Student: How does a binder grip a surface where greasy side chains sit among charged groups and exposed loop backbone? That is the problem at this site on 7,8-dihydroneopterin aldolase from Psychrobacter, an enzyme of folate synthesis.

The target sequence is: MNSADKVIIKGLKVQAVIGVFDWERAIEQPLVIDVTMTTDITKAGKSDDIADAINYKEVCDDITLWCQQQQAKLIERLAEYIAQGILDKYQTSEVEVTVAKPTAIAEADAVAVQIVRSAS

The starting design, an 83-residue helical minibinder, is: GLSFRERLRGAASELDEAAEEMAEEAAETGDQRRARRKLLRKLRRIFRKHGITPREAEEPTKRYLRYFAWQVREFRAARAAAQ

The two are predicted to dock like this:
């Protein structure tokens, strides 16, 4: 068993309401989301059976829906929500979530938070 | 009447489309300054159409210019990767 195995989603783009200002509550802004799920991929690698793997398409769809439903004020809150949702629904012992706002600061490529959360 | 939030929400799809269209044009032509000027004219027209005053539009305008700039970078990166 290789406890260092990971399933990675990189650069998932989502349009969602995010932020505290009145104008931010009215319009969607881009978010760029990275997720790294620590999970043993040995079984899927041997069986070649999709039932033995994390369905990363479904993970991306969930993240998109959660961002759009939450209409969070803080990217910290959104990162926490995504991490907990993944831990609750998928077979992963640890998840790293990065939520970035590429349009937050003119002089920066993005402002982001990155968190790590573990099962139980 | 409609609140500022409601008026801006009503304009959002037009504002998004304007920024995306001008960013694609900037990446295709290489003339980001011209595309930016066109975007500003479009934004002003859309805001006026939806009853959003110049003062109310200040922060949303800055947001859409940043979105435009980010989209130009994204289009340029995608074109470079395809070469």
């Amino acid at each position: 068993m290789n406890s260092a195995d990971k399933v990675i989603i990189k650069g998932l783009k989502v349009q969602a309401v995010i932020g505290v200002f009145d104008w931010e509550r009215a319009i969607e802004q881009p978010l760029v989301i990275d997720v790294t799920m620590t999970t043993d991929i040995t079984k899927a690698g041997k069986s070649d059976d999709i039932a033995d793997a994390i369905n990363y398409k479904e993970v991306c769809d969930d993240i998109t829906l959660w961002c759009q439903q939450q209409q969070a004020k803080l990217i910290e809150r959104l990162a926490e929500y995504i991490a907990q949702g993944i831990l609750d629904k998928y077979q992963t012992s640890e998840v790293e979530v990065t939520v970035a706002k590429p349009t937050a600061i003119a002089e920066a490529d993005a402002v982001a938070v990155q968190i790590v959360r573990s099962a139980s | 009447g409609l609140s500022f939030r409601e008026r801006l929400r009503g304009a959002a799809s037009e504002l998004d489309e304007a920024a995306e269209e001008m960013a694609e044009e900037a990446a295709e032509t290489g003339d980001q300054r011209r595309a930016r000027r066109k975007l500003l004219r479009k934004l002003r027209r859309i805001f006026r159409k939806h009853g959003i005053t110049p003062r109310e539009a200040e922060e949303p305008t800055k947001r859409y210019l940043r979105y435009f700039a980010w989209q130009v970078r994204e289009f340029r990166a995608a074109r470079a990767a395809a070469q």

Tutor: Burying nonpolar surface generally helps, while burying a polar group costs energy unless it finds a partner. This binder meets the site with helices 1 and 3. The structures here are modeled, so every effect on binding is a prediction, not a measurement.

Student: How do Phe4 to Val and Glu74 to Trp affect the binder's recognition of the target?

Tutor: Predicted recognition suffers greatly. On helix 1, Phe4 rests against target Trp23, which the smaller Val no longer reaches reliably. On helix 3, Trp74 touches target Lys13 but cannot form the salt bridge that Glu makes. Binder Trp70 also loses target Thr103. The starting design remains the current lead.

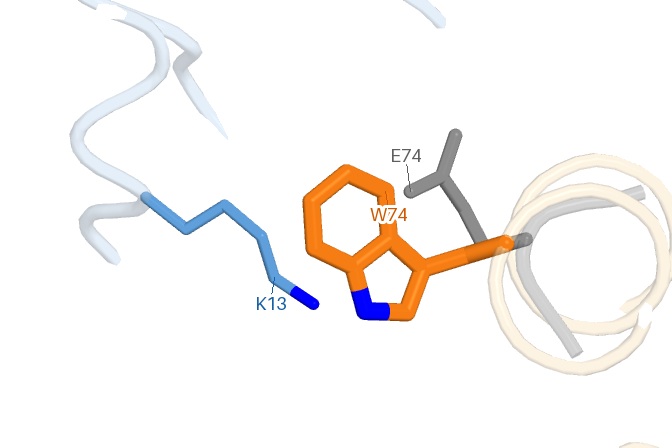
Glu74 to Trp beside target Lys13, with the old side chain gray, the new one orange and target residues blue. Throughout, dashed lines are the polar contacts of just the one model drawn; the discussion ignores those that don't recur across predictions.

Student: Does a variant with Arg5 to His and Trp70 to Glu bind more tightly than the current lead?

Tutor: No, it is predicted to bind far less tightly. In the lead, Arg5 pairs with target Asp22, and Trp70 covers target Lys13, Pro30, Pro102 and Thr103. The variant cannot be placed reliably on the target, so its contacts are unknown. A carboxylate is plausibly a poor cover for two prolines.

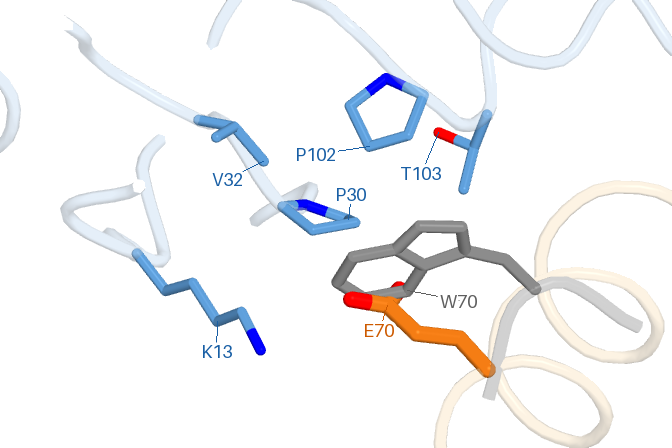
Trp70 to Glu, with target Lys13, Pro30, Val32, Pro102 and Thr103.

Student: Say we engineer Arg63 to Leu and Tyr67 to Leu into helix 3. Gain, loss, or no real change?

Tutor: A predicted gain. Leu63 keeps Arg's contacts with target Trp23, Ile27 and Gln29, giving up a hydrogen bond to the backbone of target Glu28. Leu67, like Tyr, lies against target Pro30 and Thr103, though binder Trp70 loses Thr103. The largely nonpolar surroundings of position 63 may suit an uncharged side chain, but either substitution could contribute. Both carry forward into the new lead.

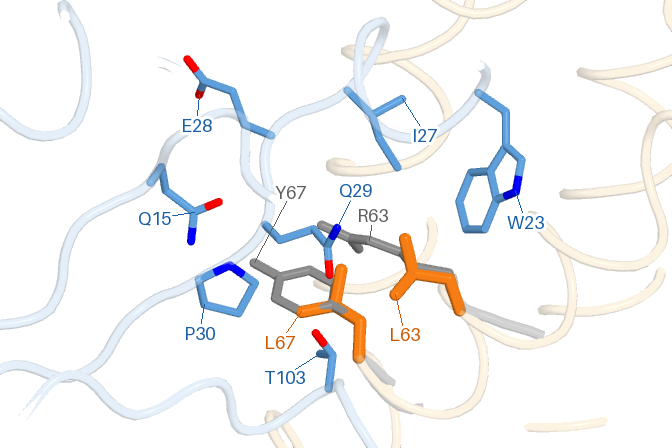
Arg63 to Leu and Tyr67 to Leu, with target Trp23, Ile27, Glu28, Gln29, Pro30 and Thr103.

Student: After Phe4 to Val and Arg66 to Pro, does the binder hold the target more or less avidly?

Tutor: Far less avidly, the prediction suggests. Val4 again loses target Trp23. Pro66 still touches target Thr103 and Ala106 but lacks Arg's hydrogen bond to the Thr103 backbone, and proline may distort helix 3. Binder Leu8 also loses target Ala26 and Ile27, although binder Leu63 gains Thr103.

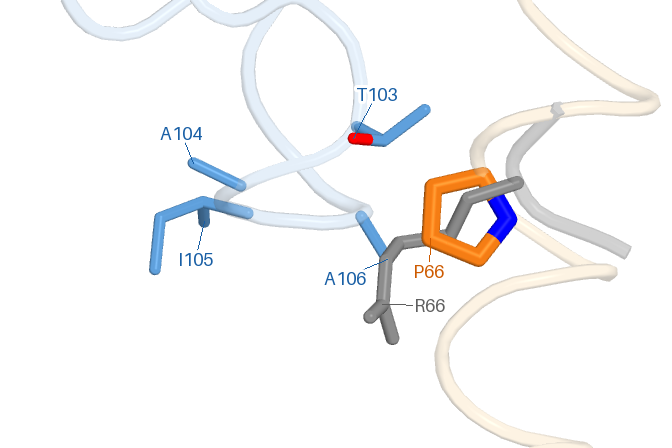
Arg66 to Pro, with target Thr103, Ala104, Ile105 and Ala106.

Student: If a variant with Ala69 to Arg and Arg73 to Lys were built, would it beat the current lead?

Tutor: Probably not; they are predicted to be about even. Ala69 makes no lasting contact, whereas Arg69 hydrogen-bonds to the backbone of target Ala106. Lys73 forms a salt bridge with target Asp109, which Arg73 only grazes. These polar contacts may merely repay the cost of displacing water. Neither substitution is kept.

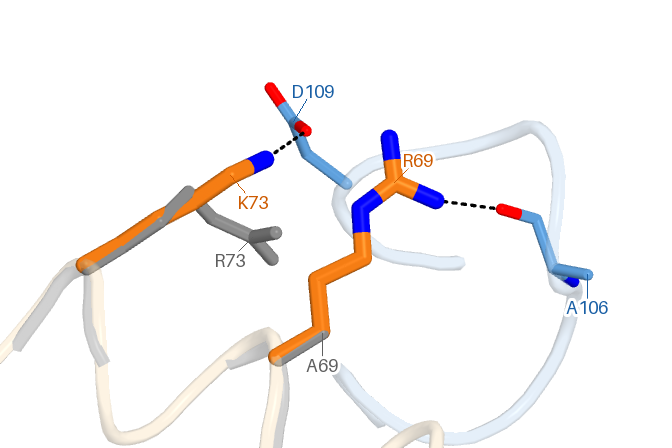
Ala69 to Arg and Arg73 to Lys, with target Ala106 and Asp109.

Student: What happens to affinity with Arg5 to His and Leu67 to Gln?

Tutor: Predicted affinity holds roughly steady. His5 trades the salt bridge with target Asp22 for a hydrogen bond to its backbone, and stays against target Arg25 and Ala26. Gln67 keeps target Thr103 but loses Pro30. Neither lost contact appears essential, and the lead is unchanged.

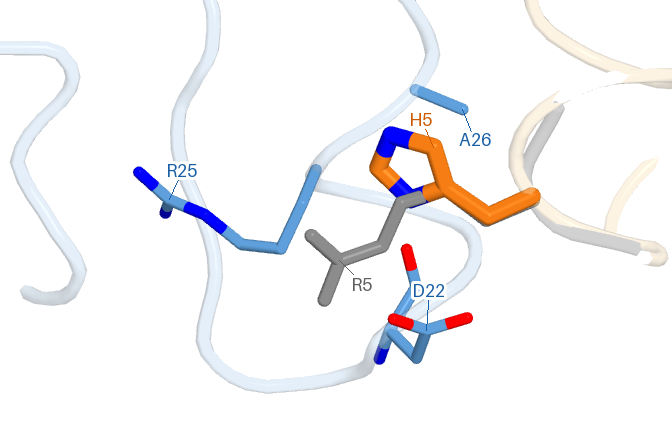
Arg5 to His, with target Asp22, Arg25 and Ala26.

Student: Could you help me understand how Arg9 to Asp and Pro60 to Asp affect recognition?

Tutor: Modeled recognition suffers badly. In the lead, Arg9 on helix 1 touches target Ala26, and Pro60 on helix 3 touches target Trp23. No trustworthy bound arrangement emerges for the variant. Placing carboxylates against these nonpolar groups may be costly, but that is only an inference.

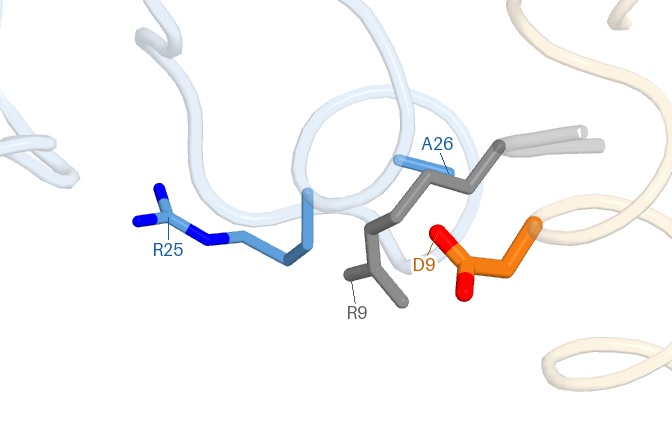
Arg9 to Asp, with target Arg25 and Ala26.

Student: Do Glu59 to Lys and Arg66 to Ser give tighter binding than the current lead?

Tutor: No, computed binding is about as tight. Binder position 59 leans on target Trp23 with either charge, perhaps through the side chain's carbon stem. Ser66 still touches target Thr103 but loses the backbone hydrogen bond and the contact with target Ala106. That bond seems dispensable here. The lead stays.

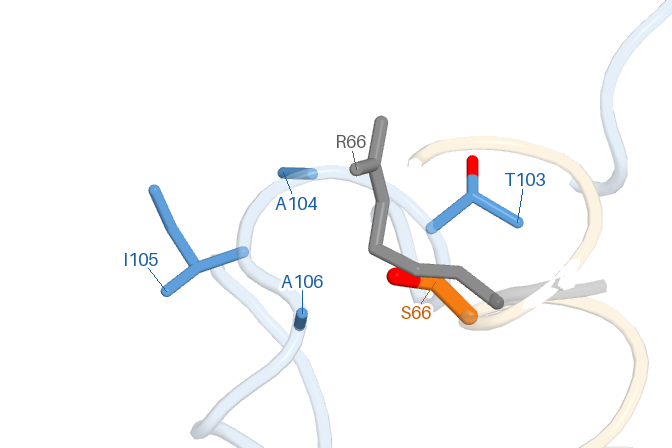
Arg66 to Ser, with the target loop from Thr103 to Ala106.

Student: Suppose we introduce Phe4 to Tyr and Arg5 to Phe. Gain, loss, or no real change?

Tutor: A predicted loss. Tyr4 still meets target Trp23. Phe5 keeps target Arg25 and Ala26 but loses the Asp22 salt bridge, while binder Leu63 gains target Thr103. Since His5 can do without that bridge, the contacts do not readily explain this round.

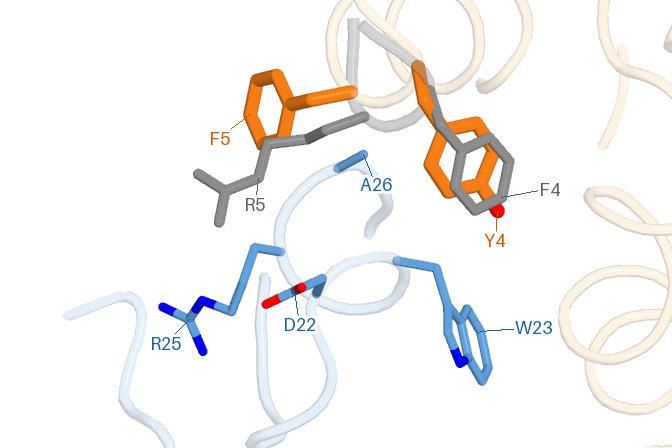
Phe4 to Tyr and Arg5 to Phe, with target Asp22, Trp23, Arg25 and Ala26.

Student: After Arg5 to His and Leu63 to Tyr, is binding more or less avid?

Tutor: More avid, according to the prediction. Tyr63 retains Leu's contacts with target Trp23, Ile27 and Gln29 and also reaches Thr103. His5 stays on target Arg25 and Ala26 without the Asp22 bridge. Elsewhere, binder Arg9 loses target Ala26, and binder Tyr64 loses target Ile27. The broad ring at 63 may fill the space between two stretches of the target better, though its effect is not isolated. Both substitutions enter the current lead.

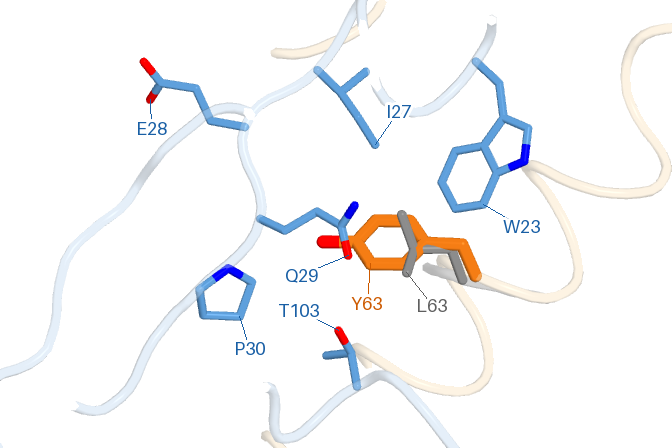
Leu63 to Tyr, with target Trp23, Ile27, Gln29 and Thr103.

Student: What do Tyr63 to Leu and Trp70 to Val do to recognition?

Tutor: It is predicted to suffer severely. Trp70 spans target Lys13, Pro30 and Pro102, whereas Val reaches only Pro102. Leu63 touches the same target residues as Tyr, and binder Tyr64 regains target Ile27. Both substitutions shrink side chains, so the binder probably covers less surface even where the partners stay the same.

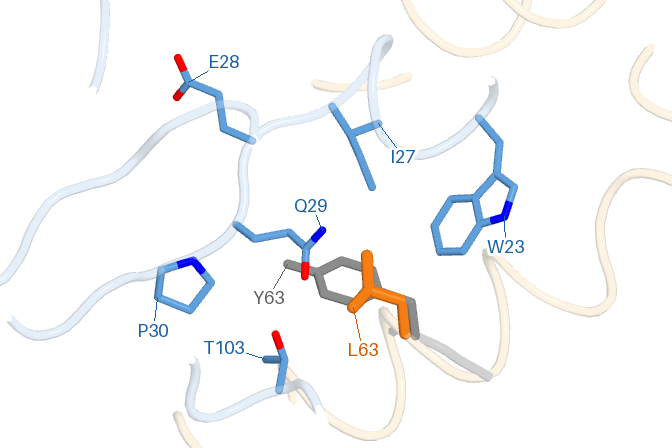
Tyr63 to Leu, with target Trp23, Ile27, Gln29 and Thr103.

Student: What happens to affinity when Leu67 to Tyr and Trp70 to Tyr are introduced?

Tutor: Expected affinity stays about level. Tyr67 keeps Leu's contacts with target Pro30 and Thr103. Tyr70 still covers target Pro30 and Pro102, exchanging Lys13 for Thr103. Aromatic faces stack well against proline rings, which may be why Tyr can stand in for Trp. The lead keeps Leu67 and Trp70.

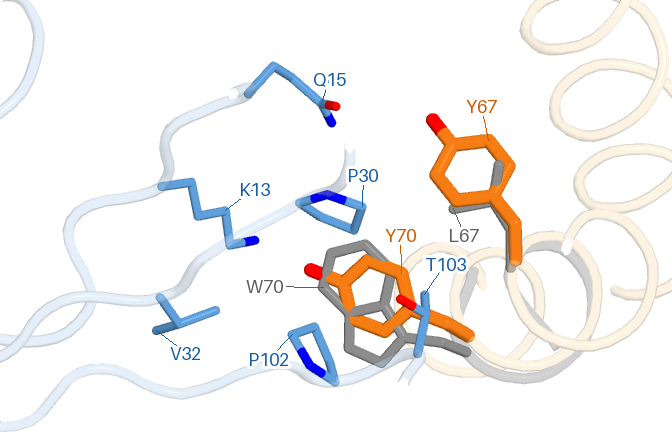
Leu67 to Tyr and Trp70 to Tyr, with target Lys13, Pro30, Pro102 and Thr103.

Student: I wonder how recognition responds to Arg66 to Ile and Glu74 to Thr.

Tutor: Predicted recognition looks essentially the same. Ile66 keeps target Thr103 and Ala106 but loses the backbone hydrogen bond and a contact that Arg makes with target Ile105 in this lead. Thr74 only brushes target Lys13, so that salt bridge also seems optional. Neither substitution is adopted.

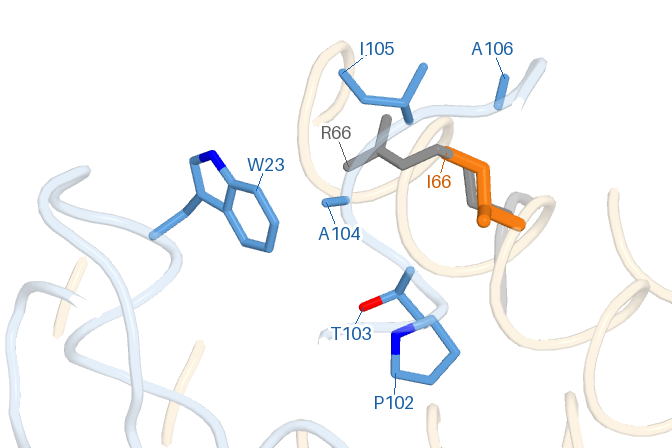
Arg66 to Ile, with target Thr103, Ile105 and Ala106.

Student: Does a variant with Arg66 to Ala and Trp70 to Lys bind more tightly?

Tutor: No, it is expected to bind less tightly. Ala66 keeps the same target partners as Ile66. Lys70 abandons target Lys13, Pro30 and Pro102 for a hydrogen bond to the backbone of target Ala108, and binder Glu74 loses its salt bridge. Given the previous round, uncovering the prolines is the likelier cost.

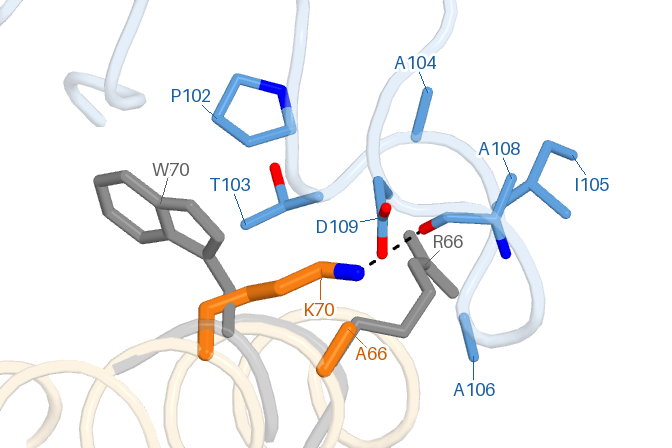
Arg66 to Ala and Trp70 to Lys, with target Pro102, Thr103, Ala106 and Ala108.

Student: Say we combine Tyr63 to Leu with Arg73 to Leu. Gain, loss, or little change?

Tutor: A large predicted loss. Leu63 loses target Thr103, and Leu73 gives up the salt bridge that Arg73 makes with target Asp109 in this lead. New contacts from binder His5, Tyr64 and Arg66, to target Asp22, Ile27 and Ala104 respectively, apparently do not compensate. Either substitution could be responsible.

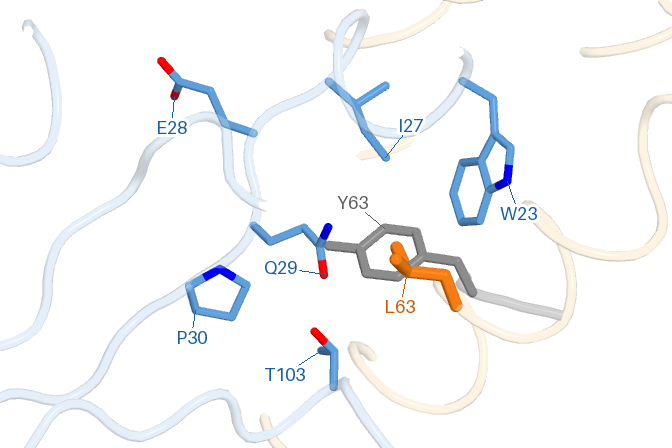
Tyr63 to Leu, with target Trp23, Ile27, Gln29 and Thr103.

Student: After His5 to Tyr and Tyr63 to Arg, does the design bind more or less avidly?

Tutor: Much less avidly, in the model. Tyr5 keeps target Arg25 and Ala26. Arg63 gains a salt bridge with target Glu24 and hydrogen bonds to target Gln29 and the Thr103 backbone. However, it leaves target Ile27, which binder Tyr64 picks up, and sits near the positive charge of target Lys101. Binder Arg66 loses target Ile105, and binder Arg73 loses its bridge. Repulsion and charge burial may outweigh the added bonds.

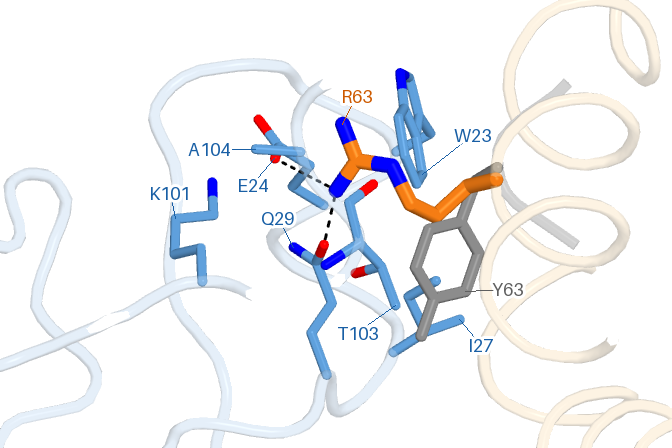
Tyr63 to Arg, with target Trp23, Glu24, Ile27, Gln29, Lys101 and Thr103.

Student: Would a variant with Leu8 to Phe and Glu59 to Leu beat the current lead?

Tutor: Probably not; it is predicted to fall short. On helix 1, Phe8 touches target Trp23, Ala26 and Ile27 just as Leu does, and Leu59 retains Glu's contact with Trp23. Unchanged partners leave the decline unexplained, though the larger ring could crowd the interface.

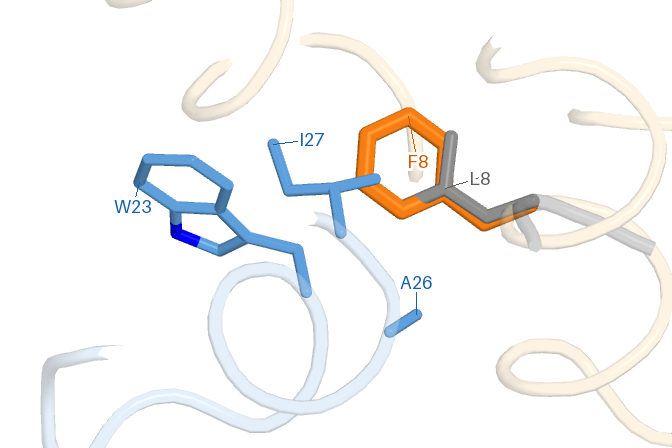
Leu8 to Phe, with target Trp23, Ala26 and Ile27.

Student: Which design comes out best overall?

Tutor: The one carrying His5, Tyr63 and Leu67. It has a confidently modeled interface and is predicted to bind far better than the start.

Its sequence is: GLSFHERLRGAASELDEAAEEMAEEAAETGDQRRARRKLLRKLRRIFRKHGITPREAEEPTKYYLRLFAWQVREFRAARAAAQ

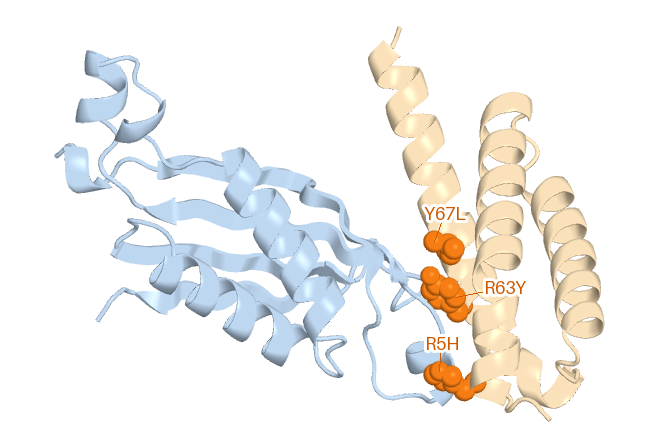
The whole final complex, with the target pale blue, the binder pale orange and side chains that differ from the start as orange spheres.

Student: So what does this target want from a binder?

Tutor: The predictions favor broad, uncharged cover over two patches. Around target Trp23 and Ile27, they favor binder Phe4, Leu8 and Pro60, with Tyr63 reaching across to target Thr103. Over target Pro30 and Pro102, they favor Trp or Tyr at binder position 70. Because substitutions come in pairs, these assignments are inferences.

The binder's other contacts look more permissive: Arg or His at 5, Glu or Lys at 59, Arg, Ser or Ile at 66, and Leu, Tyr or Gln at 67. A positive side chain at 73, facing target Asp109, may be worth keeping, while salt bridges to target Asp22 and Lys13 appear optional.

The predictions argue against shrinking binder positions 4, 63 or 70, placing charge at 63 or 70, or putting Asp at 9 and 60, Phe or Tyr at 5, Phe at 8, or Pro at 66. They favor keeping the nonpolar patches covered over adding polar bonds.